The target is a bacterial DUF4920 domain-containing protein.

Target sequence: MKRMLLPLLLSLMLLSTPAFAKTYGKGVHVDKATPVSAILDTPDNYLGKTVKIEGLIVEVCSKRGCWIYVAGDRPEEKIQVKVTDGEIVFPMSATGRVGVIEGIVDEVVMSKEEMIKYQEHLAQEKGKPFDPSSISDGARFIRLIGLGAEINE

Starting minibinder sequence: NLYLELKEAVEIFEEMIKEKKVPKKEDFEDFKKAFKLFLKMSRSGLLSQKESQDFASRFTEIYIKLFLPND

Computed backbone of the complex, before any changes:
Amino acid sequence: MKRMLLPLLLSLMLLSTPAFAKTYGKGVHVDKATPVSAILDTPDNYLGKTVKIEGLIVEVCSKRGCWIYVAGDRPEEKIQVKVTDGEIVFPMSATGRVGVIEGIVDEVVMSKEEMIKYQEHLAQEKGKPFDPSSISDGARFIRLIGLGAEINE
Amino acid sequence: NLYLELKEAVEIFEEMIKEKKVPKKEDFEDFKKAFKLFLKMSRSGLLSQKESQDFASRFTEIYIKLFLPND
């Protein structure tokens, strides 16, 4: 009996999620992952929709763990996953792990003036000088509002 | 041997970091192939948890250092 169950349990393990993943928020329910490149190339097709992405977690917010960056499927691409404070807190140890992230595609549109304030704030946090004249235009940032995640430990 | 194949692929990229080489277009395609192999092996139970964590960390460092912009 136990020997006949072992092959079945092994098959079930191969069909299930990784055994060592930690669940955050509401977990992940979307069946098929969307490439980060698809979201970034045609953001208007995805705005307000719930998607799943999978990738390397390349950065975690050092202050409160309230956002992460996930590597895209093309060079130089990454997408931010922003979460509501207190709902999900990503540990710093999530950097360097594979994550499966579910979230709502969102945009942040900044005027030139908002970009200047934003970049000034970043420079202050990093202790670096900032020249406002280096900002020539506003920006559109595409991100996910994170609902849940599964991150391999 | 798939483990050896994965290990050697990762080491090629780590050597590129040490030598401060600028990656070519073909290098990212090779990176994607190696990462797909890693995911397949990890999901199939061919890597221990420690091995999977080690490779995931190494892939992340490679992506940051070779394939993300510094600025």

All structures and the effects of each substitution are computed predictions, not measurements.

## Variant 1: Q49Y

Q49Y replaces a glutamine in the binder's helix 3 that only grazes target Glu153. Predicted binding is weaker, so the starting design remains the reference. The variant has no reliable pose, leaving no contacts to explain the loss.

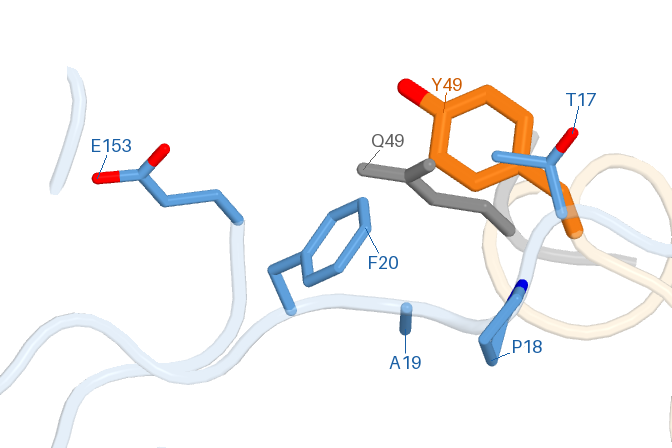
Q49Y near target Phe20 and Glu153, with the old side chain gray, the new one orange and target residues blue. Here and below, any dashes link polar atoms that lie close in one sampled model; the description keeps to bonds found in a majority of the models.

## Variant 2: S57P+F59E

S57P+F59E alters helix 3, where Ser57 shares a backbone hydrogen bond with target Gly96 and Phe59 rests against target Leu56. The modelled interface deteriorates, and the binder's placement becomes uncertain. Proline could distort the helix, and glutamate would put a charge against a hydrophobic side chain; either might be responsible.

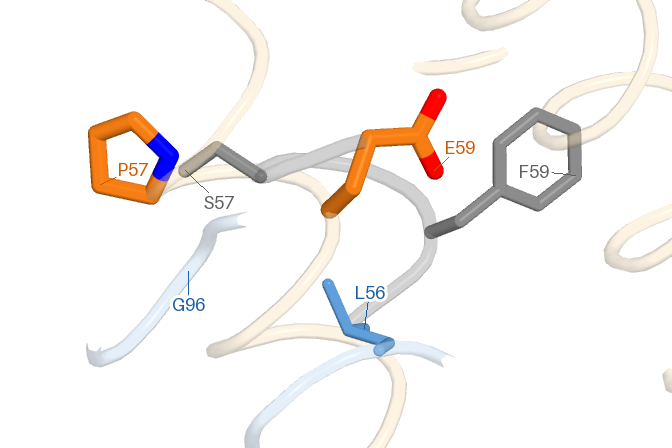
S57P+F59E with target Leu56 and Gly96.

## Variant 3: T60I+L68N

T60I+L68N changes Thr60, which meets target Val58 and Gly96 from helix 3, and Leu68, which meets target Glu76 and Lys78 from the following loop. Computed binding goes down, with no dependable pose. Isoleucine may crowd the target backbone, or asparagine may sacrifice nonpolar contact.

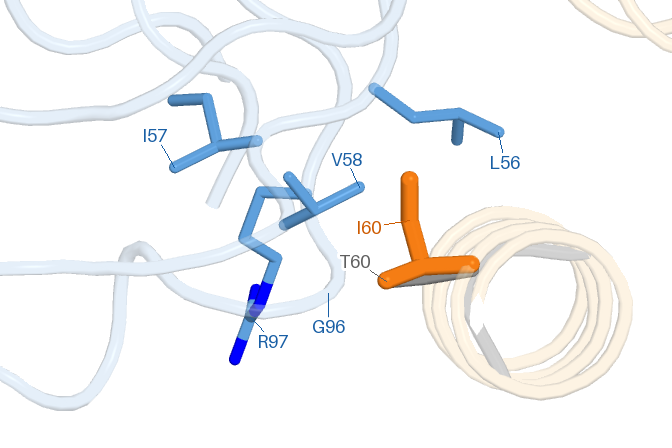
T60I overlaid on the reference pose, near target Val58 and Gly96.

## Variant 4: A56G

A56G removes a methyl group in helix 3 that lightly brushes target Leu56, Gly96, Arg97 and Val98. The variant is a poorer predicted binder and cannot be placed with confidence. Glycine plausibly loosens the helix while leaving a small gap.

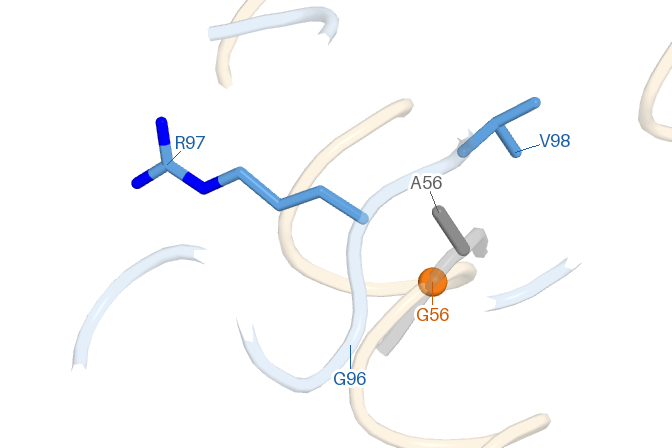
A56G opposite target Gly96, Arg97 and Val98.

## Variant 5: F35I

F35I replaces the helix 2 ring that lies against Leu56 and Val98 on the target's strands. Predicted binding weakens, and no clear pose emerges. The shorter, branched isoleucine probably cannot cover both hydrophobic residues.

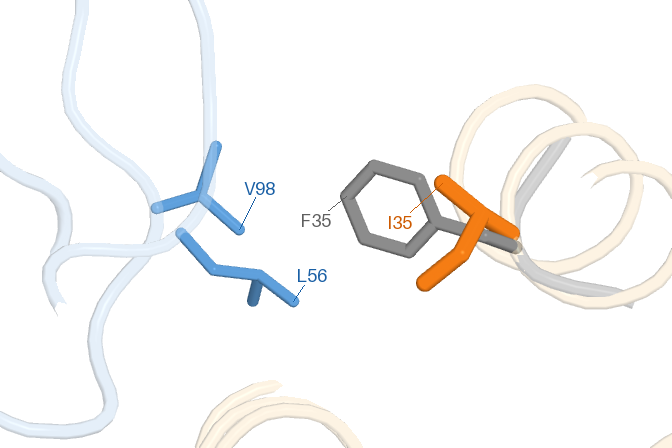
F35I overlaid on the reference pose, beside target Leu56 and Val98.

## Variant 6: Q49Y+I64L

Q49Y+I64L changes two helix 3 residues: Gln49, just reaching target Glu153, and Ile64, against target Val58. The modelled interface deteriorates, and the starting design is still the reference. The pose is unreliable, as with Q49Y alone, so little can be said about the leucine.

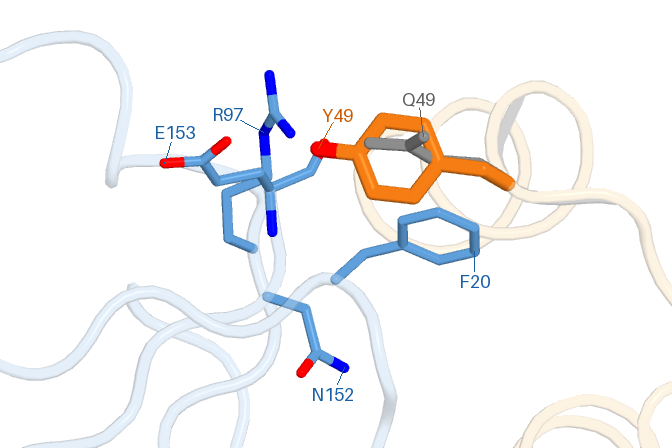
Q49Y overlaid on the reference pose, near target Phe20, Arg97 and Glu153.

## Variant 7: Q53K+Y63W

Q53K+Y63W acts on helix 3. Gln53 contacts target Arg97 and Glu153, hydrogen-bonding to the latter's backbone, while Tyr63 sits on target Ala71 and bonds to the backbone of Arg74 and Glu77. Predicted binding is stronger, and this variant becomes the reference.

Trp63 gives up those hydrogen bonds but spreads across target Val58, Ala71, Glu77 and Lys78. Lys53 lies against the like-charged target Arg97, and binder Leu68 loses target Glu76. The broad indole seems the likelier benefit, though this pair alone cannot establish that.

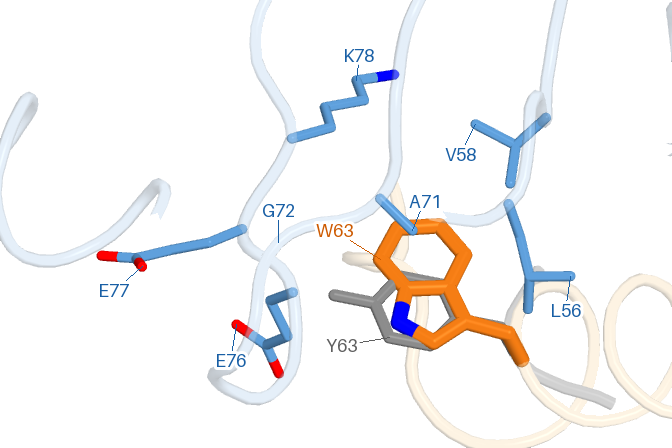
Y63W among target Val58, Ala71, Glu77 and Lys78.

## Variant 8: A56S

A56S adds a hydroxyl to the helix 3 alanine that skims target Leu56, Gly96 and Val98. The modelled interface improves, and the substitution is carried forward. Ser56 hydrogen-bonds to the target's Gly96 backbone and to Arg97, and binder Ser57 also gains a bond to that arginine. Serine apparently stays small enough to fit while reaching polar partners that alanine cannot use.

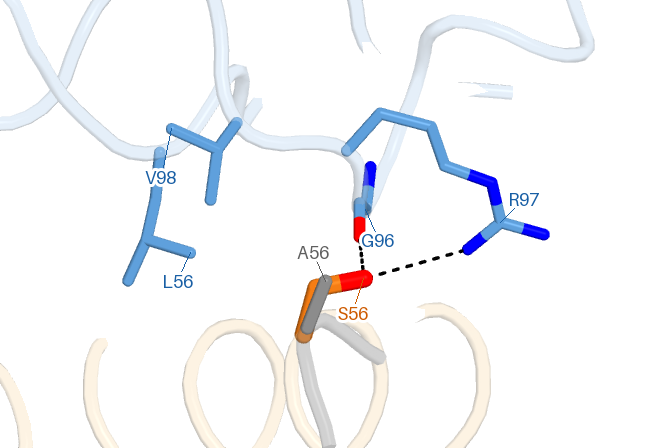
A56S with target Leu56, Gly96, Arg97 and Val98.

## Variant 9: W63Y

W63Y restores tyrosine where the reference's tryptophan covers target Val58, Ala71 and Glu77. Computed binding goes down sharply, so Trp63 stays. Tyr63 keeps target Ala71 and bonds to the backbone of Gly72, Arg74 and Glu77, while binder Leu68 picks up target Val58. With the position now isolated, broad packing appears to be worth more here than the hydroxyl's hydrogen bonds.

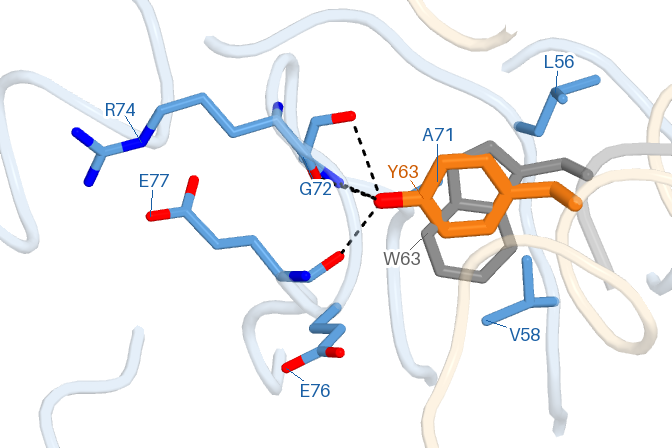
W63Y near target Val58, Ala71, Gly72, Arg74 and Glu77.

## Variant 10: P23N+K53Q

P23N+K53Q replaces a loop proline with no lasting target contact and restores glutamine where Lys53 touches and hydrogen-bonds to target Arg97 and Glu153. The result is a far better predicted binder and the new reference.

Gln53 still contacts both residues and bonds to the Glu153 backbone. Asn23 stays off the target, but its neighbour Lys24 gains a salt bridge to target Glu76. Removing a positive charge beside Arg97 may help, as may freeing the loop before helix 2; the two contributions cannot be separated.

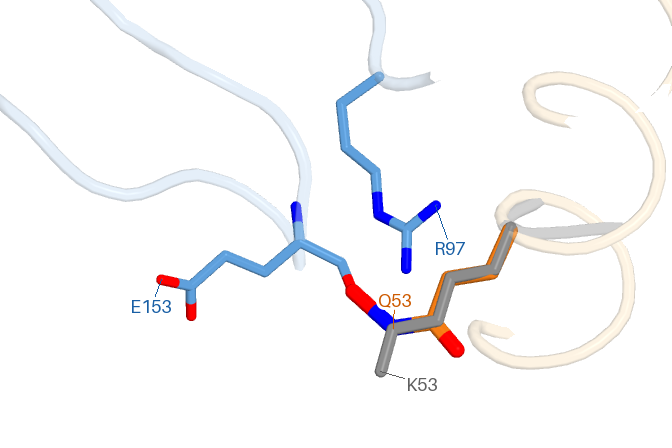
K53Q beside target Arg97 and Glu153.

## Variant 11: K24E+Q49L

K24E+Q49L changes the lysine paired with target Glu76, along with Gln49, which now contacts target Phe20 and Glu153 and bonds to the latter's backbone. Predicted binding is weaker. Glu24 makes no persistent contact, and Leu49 keeps only Phe20. Charge repulsion and the lost hydrogen bond are both plausible causes.

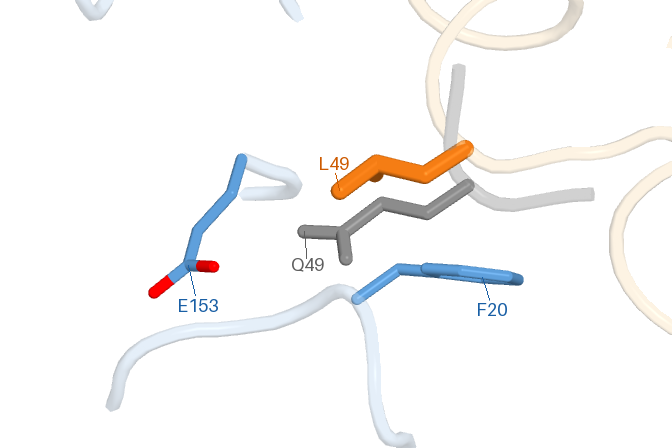
Q49L with target Phe20 and Glu153.

## Variant 12: F35M+I64V

F35M+I64V exchanges the ring spanning target Leu56 and Val98 and shortens an isoleucine that now only grazes target Val58. The modelled interface deteriorates markedly. Met35 reaches Leu56 alone, Val64 has no steady partner, and binder Gln49 and Gln53 lose their bonds to target Glu153, although some contacts form elsewhere. Given F35I, losing the ring is the likelier cause, but it is not isolated here.

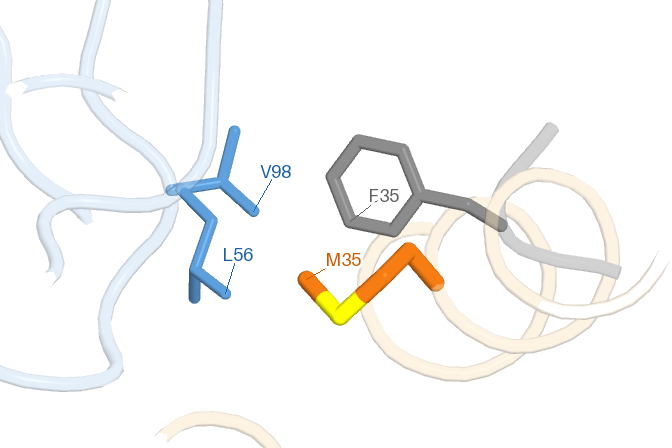
F35M against target Leu56 and Val98.

## Variant 13: F28Y+Q49Y

F28Y+Q49Y alters Phe28 in helix 2, which lies along target Asp73, Arg74 and Pro75, and Gln49, against target Phe20 and Glu153. Computed binding falls steeply. Tyr28 keeps its contacts and adds a bond to the target's Gly72 backbone, but the binder shifts, Tyr49 disengages, and Gln53 loses target Arg97 and Glu153. Q49Y was unfavorable alone, so Tyr28 need not be at fault.

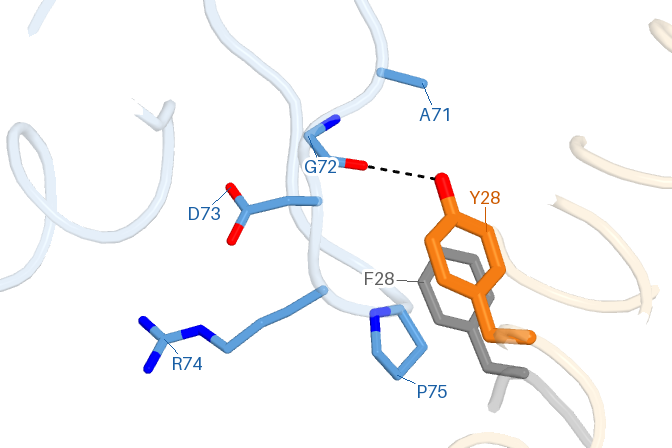
F28Y along target Gly72, Asp73, Arg74 and Pro75.

## Variant 14: Q49E

Q49E puts a carboxylate in place of the amide that meets target Phe20 and bonds to the Glu153 backbone. Predicted binding is much weaker. Glu49 retains Phe20 but loses Glu153, while binder Ser56 gains a bond to the target's Val98 backbone. Since the shape hardly changes, the likely reasons are the missing hydrogen-bond donor and repulsion from Glu153.

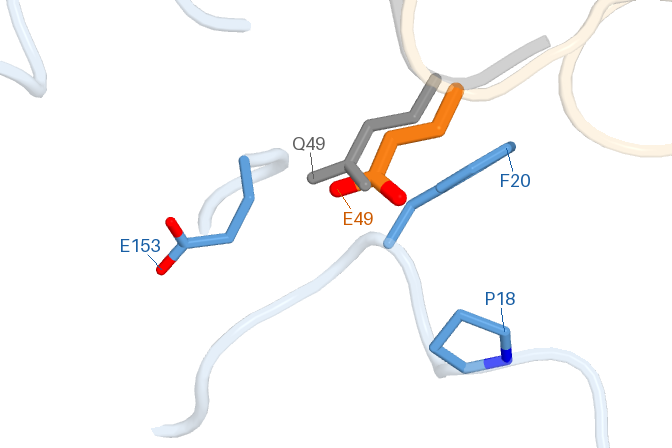
Q49E near target Pro18, Phe20 and Glu153.

## Variant 15: R43Q+Q53I

R43Q+Q53I replaces the helix 2 arginine salt-bridged to target Glu54 and the glutamine against target Arg97 and Glu153. This is a far poorer predicted binder, without a trustworthy pose. Gln43 cannot form the ion pair and Ile53 has no polar group, so either loss could matter.

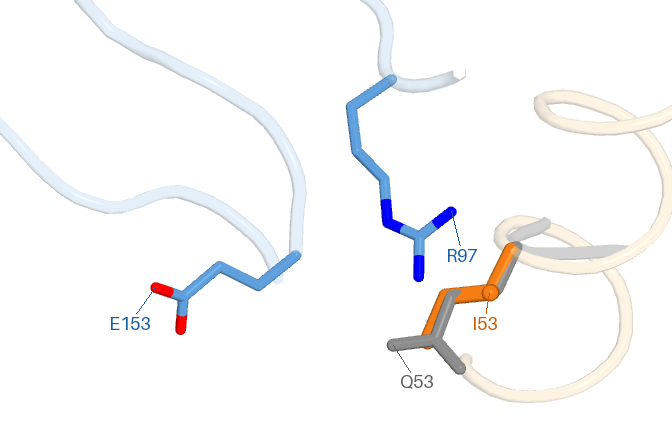
Q53I overlaid on the reference pose, beside target Arg97 and Glu153.

## Variant 16: L39F

L39F enlarges the helix 2 leucine resting on target Val98. Computed binding drops a long way, and the binder's position is uncertain. The rigid ring may be too large for this spot, though there are no reliable contacts to confirm it.

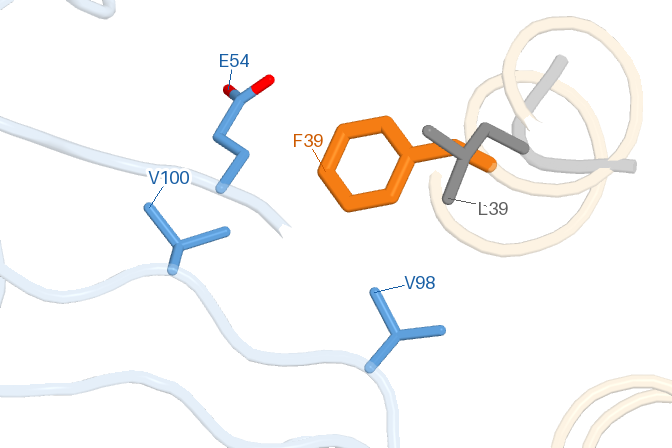
L39F near target Glu54, Val98 and Val100.

## Variant 17: W63I

W63I substitutes a branched aliphatic side chain for the indole lying on target Val58, Ala71 and Lys78. The modelled interface deteriorates severely. Ile63 only brushes target Leu56, Val58 and Ala71, and the binder shifts, costing Gln49 and Gln53 contacts at the other end of helix 3. As tyrosine also suggested, this site seems to need tryptophan's breadth.

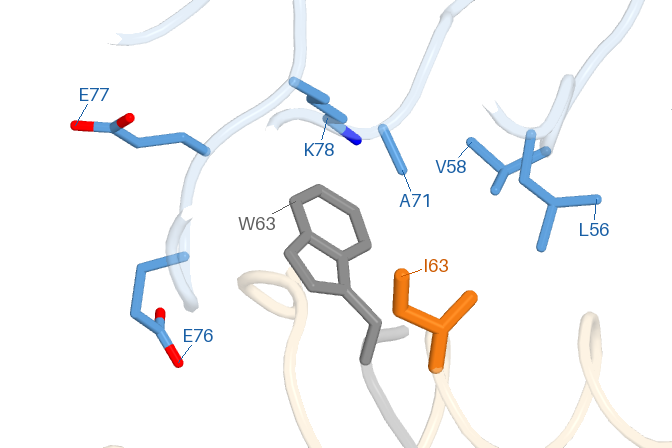
W63I among target Leu56, Val58, Ala71 and Lys78.

## The final design

The best design is variant 10, which carries P23N+A56S+Y63W relative to the start. Its predicted binding is far stronger than the starting design's, and its interface is modelled with confidence.

Final sequence: NLYLELKEAVEIFEEMIKEKKVNKKEDFEDFKKAFKLFLKMSRSGLLSQKESQDFSSRFTEIWIKLFLPND

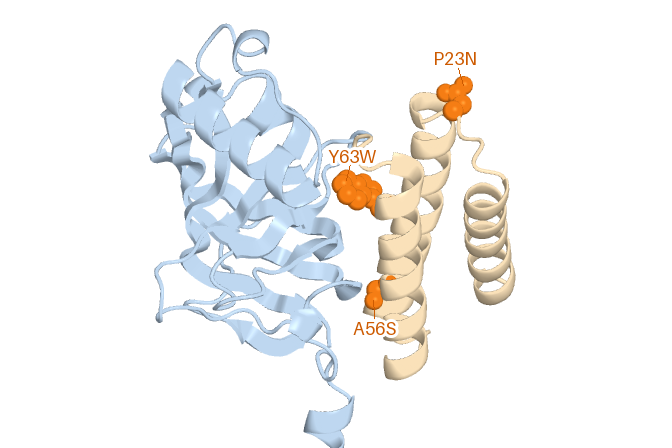
The whole final complex, with the target pale blue, the binder pale orange and side chains that differ from the start as orange spheres.

## What the predictions favor

The predictions favor a closely fitted hydrophobic centre on binder helices 2 and 3. Tryptophan at 63, over target Val58 and Ala71, has the clearest support. Phenylalanine suits position 35, across target Leu56 and Val98, and leucine suits position 39. Binder Phe28, Phe59, Thr60 and Leu68 extend the packing, though none is varied alone.

Around that centre, the preferred binder residues are polar: a small serine at 56 for the target's Gly96 backbone, and neutral glutamines at 49 and 53 for its Glu153 backbone. Binder Lys24 and Arg43 supply positive partners for target Glu76 and Glu54. The evidence for positions 24, 43 and 53, as for Asn23, comes only from paired substitutions.

The predictions argue against shrinking Trp63, removing the ring at 35, adding one at 39 or 49, and placing glycine at 56 or glutamate at 49. Less certainly, they disfavor proline at 57 and acids at 24 or 59. Extra hydrogen bonds appear useful where they preserve the fit, as at 56, but do not make up for lost packing at 63.